# A minibinder against a DUF3085 protein from Myxococcia

The starting design is an 87-residue helical minibinder that rests mainly on its third helix. Its target is a DUF3085 domain-containing protein from Myxococcia, possibly just one domain of it.

Target sequence: MIKATDIADGIVLHLDPDELEAGGGRCSASGAGRVQGSHFFVCIASDERSGNWVPLFSAPGPGRELVPNEAKSGHPRWCESATWYPSDQVWQAPHAAAIAAAIAGGDLSGAGVRNALSEAGVDLIYAAALG

Starting design: MSEALDDFLRADERFRNAGPDERRAAQRRALAAIEKLYRAAERVRGSLSEDVVPDIRVTRLDLLVVRDDEGPDEVWAEAGERLARLR

Computed backbone of the complex, before any changes:
């Protein structure tokens, strides 16, 4: 089970965005732009109380770039899948909200395996979010 | 670094006090100011406490979460207060 102390830049979790909002999370996108359904999210900045997260998509689209597979570590379900990061959607959420959303989203990391993105991968997504 | 911090804090205060018609422009100015602050802090990172650059990184993203049809809230007030302590 993920604990608040596990949340740091680069952790990748499979989160339910409805649970994320229910726990006090907020999204920069509104309406149809807001992610729907459980997705991988990556933490791209964090402090002791909260993190900033970016949802990752399984399909290309406008404003989406491919996450380099060499930046991924963890379970093959994360590492070997094609995933895209957006430039137009960032979330802020208390760590407790992210934990509840991870429980609701289901564990796609496997036992004893932490899904993650390297510092270089985090920097790509961070720059895109601010770009 | 000190000048960039003061510029950001002024832009942040203007953003927090902006009415609906000015809020998007004020947000863009605050984002531009914190960009300059981030670059200044990176240049002197070794002489800053370890939490300064991470705090700036979080604050840059928090500015994006405040939508242009919402006013500032208590979460945003905390972000500005965090950086003001660096003065």
């Amino acid at each position: 089970m993920i604990k608040a102390t596990d949340i740091a830049d680069g952790i990748v979790l499979h989160l339910d965005p409805d649970e994320l909002e229910a726990g006090g999370g907020r999204c920069s996108a509104s309406g149809a732009g807001r992610v729907q359904g459980s997705h991988f999210f990556v933490c791209i900045a964090s402090d002791e109380r909260s993190g900033n997260w970016v949802p990752l998509f399984s399909a290309p689209g406008p404003g989406r770039e491919l996450v380099p597979n060499e930046a991924k570590s963890g379970h093959p379900r994360w590492c070997e899948s094609a995933t895209w990061y957006p430039s137009d959607q960032v979330w802020q959420a208390p760590h407790a909200a992210a934990i509840a959303a991870a429980i609701a989203g289901g564990d796609l990391s496997g036992a004893g395996v932490r899904n993650a993105l390297s510092e270089a991968g985090v920097d790509l997504i961070y720059a895109a979010a601010l770009g | 670094m000190s000048e960039a911090l003061d510029d950001f804090l002024r832009a942040d205060e203007r953003f927090r006090n902006a009415g609906p018609d000015e809020r998007r422009a004020a947000q863009r100015r605050a984002l531009a100011a914190i960009e300059k602050l981030y670059r200044a802090a990176e240049r002197v990172r070794g002489s800053l406490s370890e939490d300064v650059v991470p705090d700036i990184r979080v604050t840059r993203l928090d500015l994006l979460v405040v939508r242009d049809d919402e006013g500032p809230d208590e979460v945003w007030a905390e972000a500005g207060e965090r950086l003001a302590r660096l003065r």

On helix 3, the binder's R57 reaches the target's I44, D123 and Y126, and V58 lies against the target's A45 and S46. The binder's L61 sits among the target's I44, N52, V90, Y126 and L130, while D62 hydrogen-bonds to the target's N52 and Q92. The following loop and helix 4 add salt bridges to the target's R26, D47 and R49.

All structures and binding outcomes here are computed predictions, not measurements. Each trial changes the running best and is compared with it.

## 1. D68N/P72A

The binder's D68 and P72 lie in the loop after helix 3, and neither touches the target consistently. Applied to this binder, D68N/P72A is predicted to benefit binding, and both changes are carried forward.

N68 still has no steady contact, and A72 only grazes the target's R26. The binder's R57 gains a salt bridge to the target's D9, while L64 loses its packing against the target's L130. Removing a charge and a rigid proline may let the loop settle differently, but neither change can be credited alone.

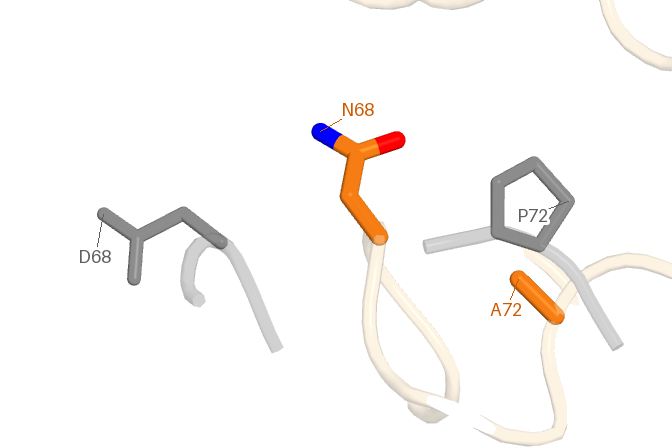
D68N/P72A, with no target residue close enough to draw; close-ups show old side chains in gray, new ones in orange and target residues in blue. Here and below, any dashes link polar atoms that lie close in one sampled model; some don't hold up in repeat predictions, and the text doesn't count them.

## 2. R60Y

The binder's R60, on helix 3, lies against the target's L130. R60Y probably binds more loosely than the running best, according to the prediction, and is dropped.

The variant has no reliable pose from which to read contacts. A stiff ring may be harder to fit here than a flexible arginine, at least with these neighbours.

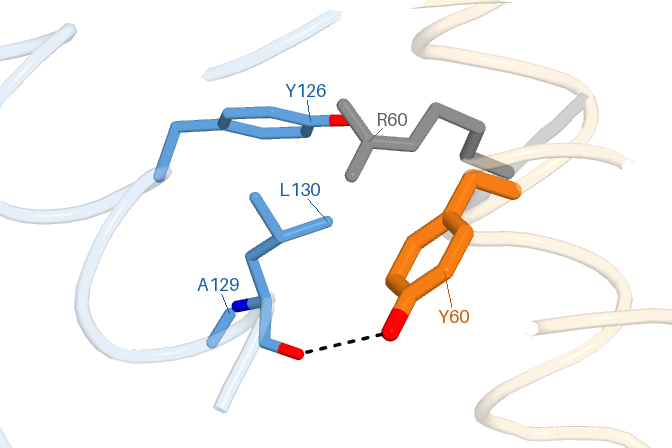
R60Y beside the target's Y126, A129 and L130.

## 3. L61Y

The binder's L61, on helix 3, nestles among the target's I44, N52, Y126 and L130. The L61Y variant's predicted engagement with the target fades sharply, so leucine stays.

No dependable binding arrangement emerges. This largely hydrophobic pocket probably lacks room for a longer ring with a polar tip.

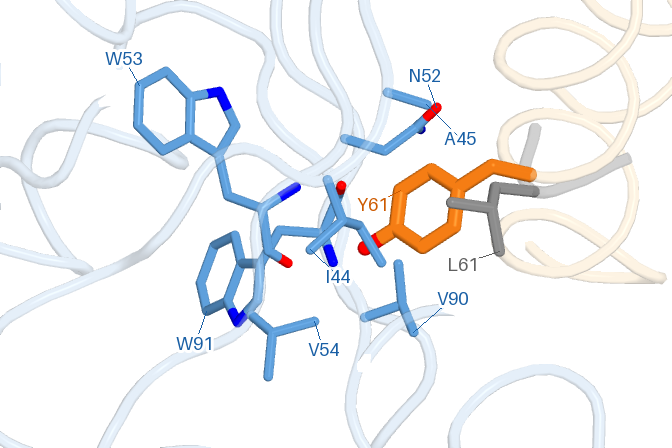
L61Y laid onto the earlier design's pose, near the target's I44, N52, V90 and W91.

## 4. A72R/E78Q

The binder's A72 grazes the target's R26. Its E78, on helix 4, forms a salt bridge with the target's R49 and lies near the like-charged D47. The computed verdict on A72R/E78Q is strongly detrimental, and the pair is discarded.

The variant's placement is uncertain. Arginine could repel the target's R26, and glutamine gives up the charge that pairs with R49. Either or both may be responsible.

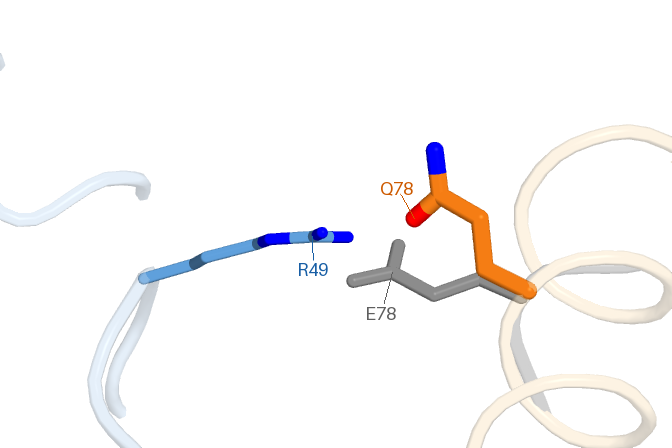
E78Q laid onto the earlier design's pose, beside the target's R49.

## 5. R57Y

The binder's R57 forms salt bridges with the target's D9 and D123 and hydrogen-bonds to the I44 backbone. It also rests on the target's Y126 and shares a backbone hydrogen bond with it. The R57Y variant is predicted to be a much worse binder than the running best and is rejected.

It has no trustworthy pose. Tyrosine offers a packing surface but cannot form salt bridges, which probably matters beside two aspartates.

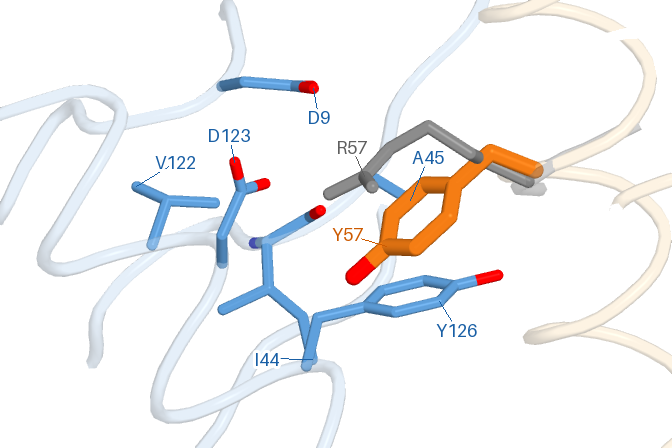
R57Y laid onto the earlier design's pose, near the target's D9, I44, D123 and Y126.

## 6. V58I/R60Y

The binder's V58 covers the target's strand residues A45, S46 and D47, while R60 leans on the target's L130. V58I/R60Y appears to have little effect on predicted binding, and the running best stands.

I58 keeps the contacts with the target's A45 and S46. Y60 lies against the target's L130 and hydrogen-bonds to its backbone. The binder's Y38, L64 and V65 gain packing, but R57 loses its D9 salt bridge and both hydrogen bonds. Since R60Y alone fares worse, isoleucine seems to compensate, perhaps by shifting the helix enough to accommodate the ring.

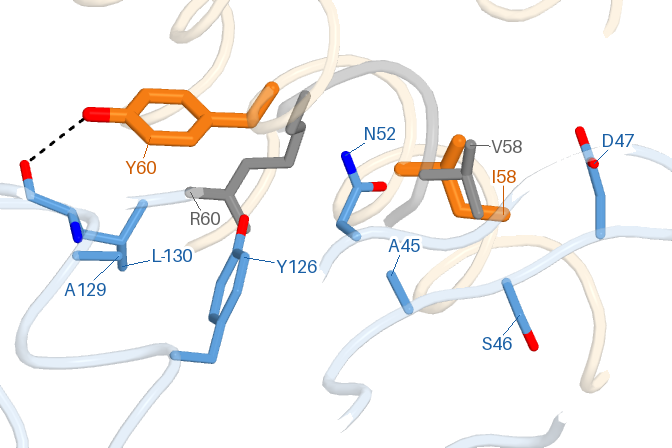
V58I/R60Y with the target's A45, S46, D47, Y126 and L130.

## 7. R57Q

The binder's R57 links the target's D9, I44, D123 and Y126. In this binder, R57Q is predicted to be highly detrimental to binding and is not kept.

The modelled complex is too uncertain to interpret. Glutamine can donate hydrogen bonds, but it is shorter and neutral, so polarity alone seems insufficient.

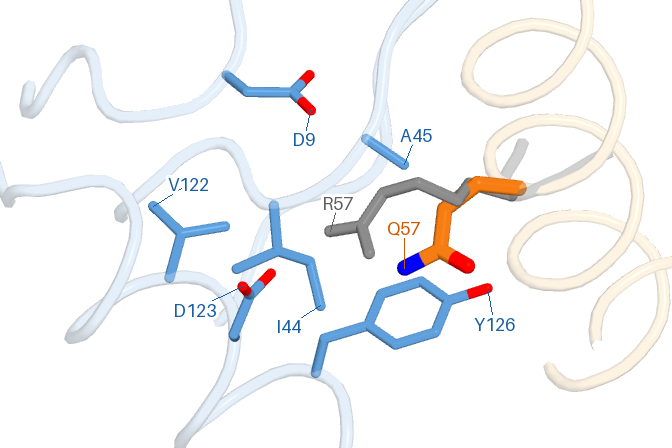
R57Q laid onto the earlier design's pose, near the target's D9, I44, D123 and Y126.

## 8. R57H

Histidine now replaces the binder's R57, the partner of the target's D9 and D123. R57H is expected to bind far more loosely than the running best, so arginine remains.

Again no convincing pose forms. Histidine is short and mostly uncharged at neutral pH. Together, the three replacements suggest a need for arginine's reach and positive charge.

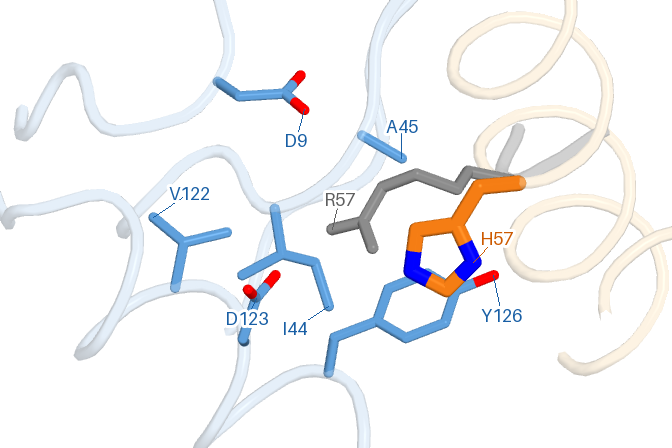
R57H laid onto the earlier design's pose, near the target's D9, I44, D123 and Y126.

## 9. L64I

The binder's L64, late in helix 3, only brushes the target's V90 and A129. The L64I variant's predicted engagement intensifies greatly, and it becomes the running best.

I64 packs against the target's L130, which the binder's R60 and L61 now leave. R60 instead hydrogen-bonds to the target's A129 backbone, and the binder's V65 gains contact with the target's W91. Branching closer to the backbone probably seats this end of the helix better without changing the side chain's size.

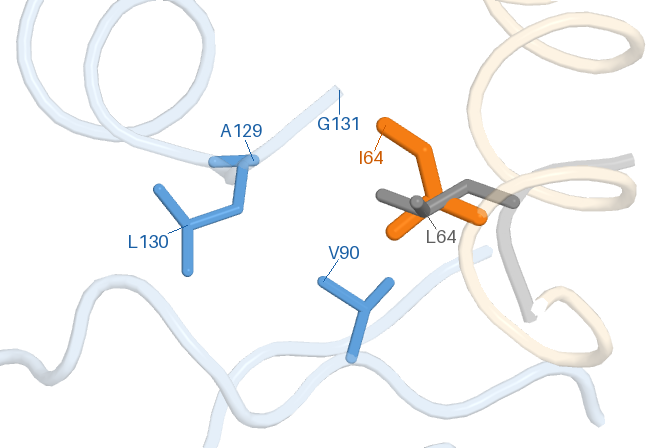
L64I among the target's V90, A129, L130 and G131.

## 10. V58H

The binder's V58 sits against the target's A45 and S46. The computed verdict on V58H is severely detrimental, and valine is retained.

H58 keeps both contacts, adds packing on the target's D47 and hydrogen-bonds to D47 and N52. However, the binder's R57 loses its hydrogen bonds to the target's I44 and Y126, and I64 leaves the target's L130. The ring may displace the helix, costing more than its own bonds repay.

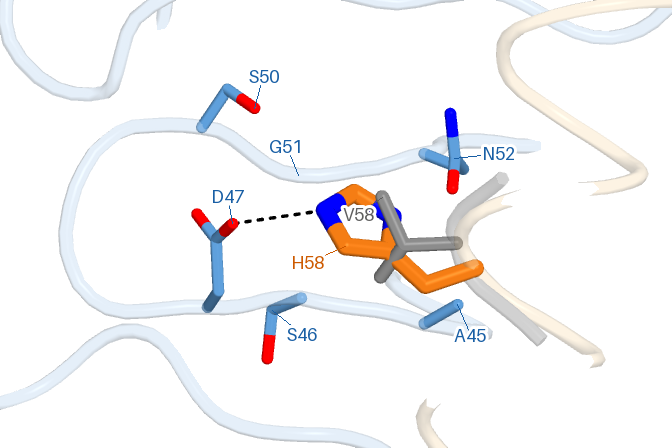
V58H beside the target's A45, S46, D47 and N52.

## 11. Y38R/V58H

The binder's Y38, on helix 2, rests on the target's Y126, and V58 rests on the target's A45 and S46. Y38R/V58H is modelled as a worse binder than the running best and is set aside.

R38 keeps the Y126 contact, and H58 touches the target's A45 and D47. The binder's E35 gains a hydrogen bond to Y126, but R57 again loses both hydrogen bonds and R82 loses its salt bridge to D47. The setback is smaller than with V58H alone, so Y38R may partly offset it.

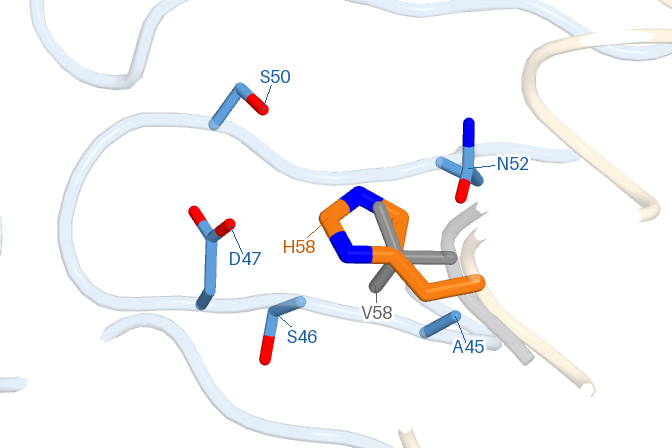
V58H near the target's A45, S46, D47 and N52.

## 12. R67K/V75L

The binder's loop residue R67 skims the target's S28, D88 and L130, while V75, on helix 4, skims the target's R26. R67K/V75L appears to impair predicted binding heavily, and neither change is kept.

K67 grazes only S28. L75 packs against R26, which the binder's V66 no longer does. These modest shifts do not explain so large a loss or show which change causes it.

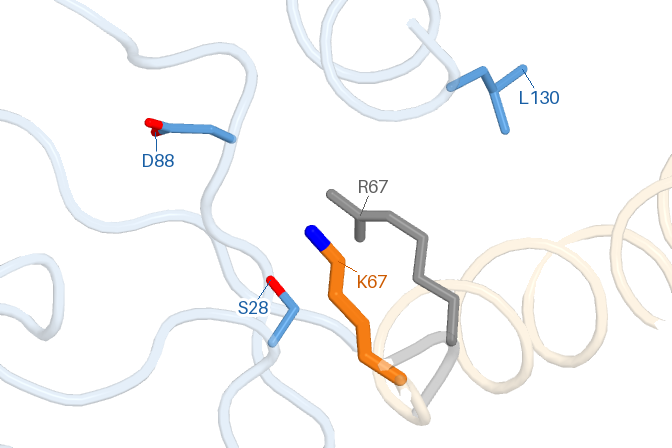
R67K with the target's S28, D88 and L130.

## 13. V66I

The binder's V66, at the end of helix 3, lies against the target's R26. Applied here, V66I is predicted to be detrimental to binding and is dropped.

I66 makes the same contact. The extra carbon may crowd the site, but the contacts offer no explanation.

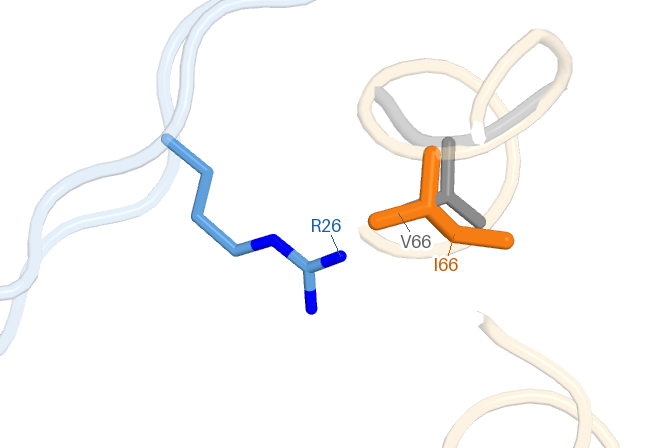
V66I beside the target's R26.

## 14. S47E

The binder's S47, on helix 2, has no lasting contact with the target. In predicted binding, S47E is probably indistinguishable from the running best, so serine stays.

The glutamate finds no steady partner either, which likely explains why the added charge matters little.

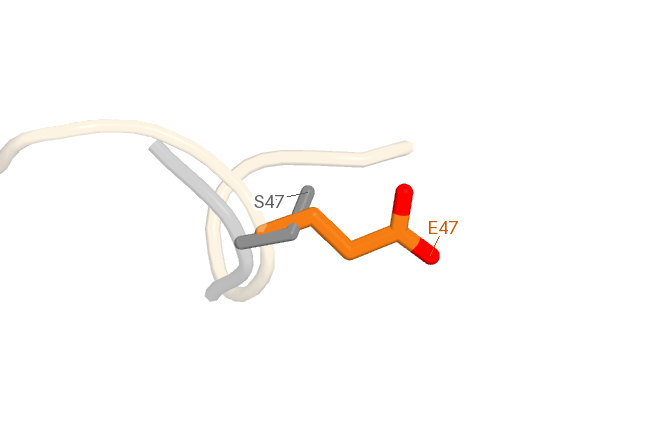
S47E, with no target residue close enough to draw.

## 15. P54R

The binder's P54, early in helix 3, makes no consistent target contact. The P54R variant's predicted engagement intensifies, and the change is carried forward.

R54 packs against the target's D47. Salt bridges appear from the binder's R45 to the target's D123 and from the binder's E74 to the target's R26. Meanwhile, the binder's R57 loses its bond to the I44 backbone, I64 leaves L130 and V66 leaves R26. A long, positive side chain probably suits the acidic D47, although removing proline may also help reposition the helix.

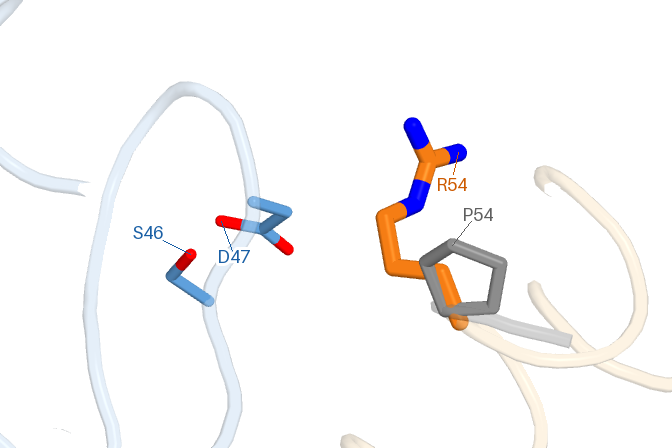
P54R beside the target's S46 and D47.

## 16. V58P/A72S

The binder's V58 contacts the target's A45 and S46, and A72 lightly touches the target's R26. The computed verdict on V58P/A72S is detrimental, and the pair is not adopted.

P58 keeps only A45, while S72 still just grazes R26. The binder's V66 and R82 gain packing on the target's R26 and D47, respectively. Proline may distort helix 3, but its effect cannot be separated from the serine's.

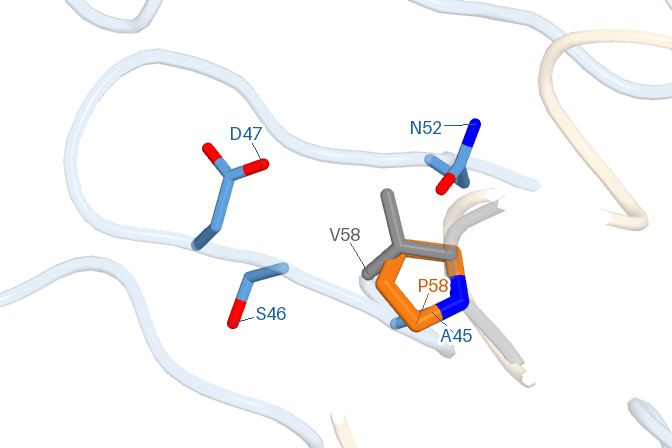
V58P near the target's A45, S46, D47 and N52.

## 17. I56L

The binder's I56, on helix 3, makes glancing contact with the target's Y126. The I56L variant is predicted to be a worse binder than the running best and is discarded.

L56 touches Y126 just as lightly. The binder's R54 gains contact with the target's S46, and E78 moves close to the like-charged D47 of the target. That repulsion might contribute, but the cause is unclear.

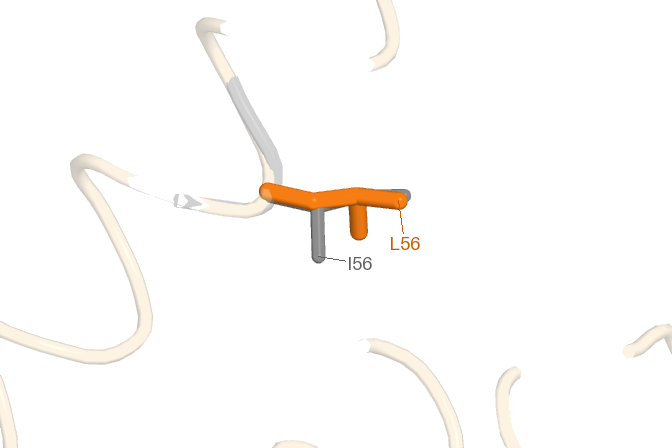
I56L, with no target residue close enough to draw.

## What the target favors

The best design is the one from trial 15, carrying P54R/L64I/D68N/P72A. Its predicted binding is far better than the starting design's, and its interface is modelled with confidence.

Final design: MSEALDDFLRADERFRNAGPDERRAAQRRALAAIEKLYRAAERVRGSLSEDVVRDIRVTRLDLIVVRNDEGADEVWAEAGERLARLR

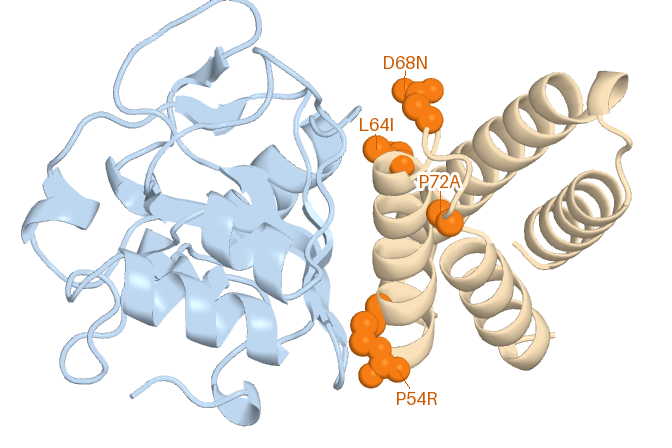
The final complex, with the target in pale blue, the binder in pale orange and side chains that differ from the start as orange spheres.

The predictions favor a binder anchored by helix 3. Position 57 needs arginine's length and charge to pair with the target's D123 while resting on Y126. Position 61 suits leucine, enclosed by the target's I44, N52, V90 and Y126. Position 58 suits a branched aliphatic residue against the target's A45 and S46. Isoleucine at 64 gives the largest predicted gain, even though its own L130 contact does not persist in the final model.

Around this core, the binder's D62 hydrogen-bonds to the target's N52, and V65 packs against the target's R26, C27 and V90 to Q92. The binder's R60 and R67 bond to the target's backbone at A129 and G131. At the edges, the models favor complementary charges: the binder's R45 and R54 face the target's E119, D123 and D47, while the binder's D69, E74 and E78 meet the target's R26 and R49.

The predictions argue against tyrosine, glutamine or histidine at 57, tyrosine at 61, histidine at 58, and tyrosine at 60 on its own. Even the conservative V66I and I56L fare worse. Extra contacts at one position are no guarantee of better predicted binding, particularly when they come at the expense of the rest of helix 3.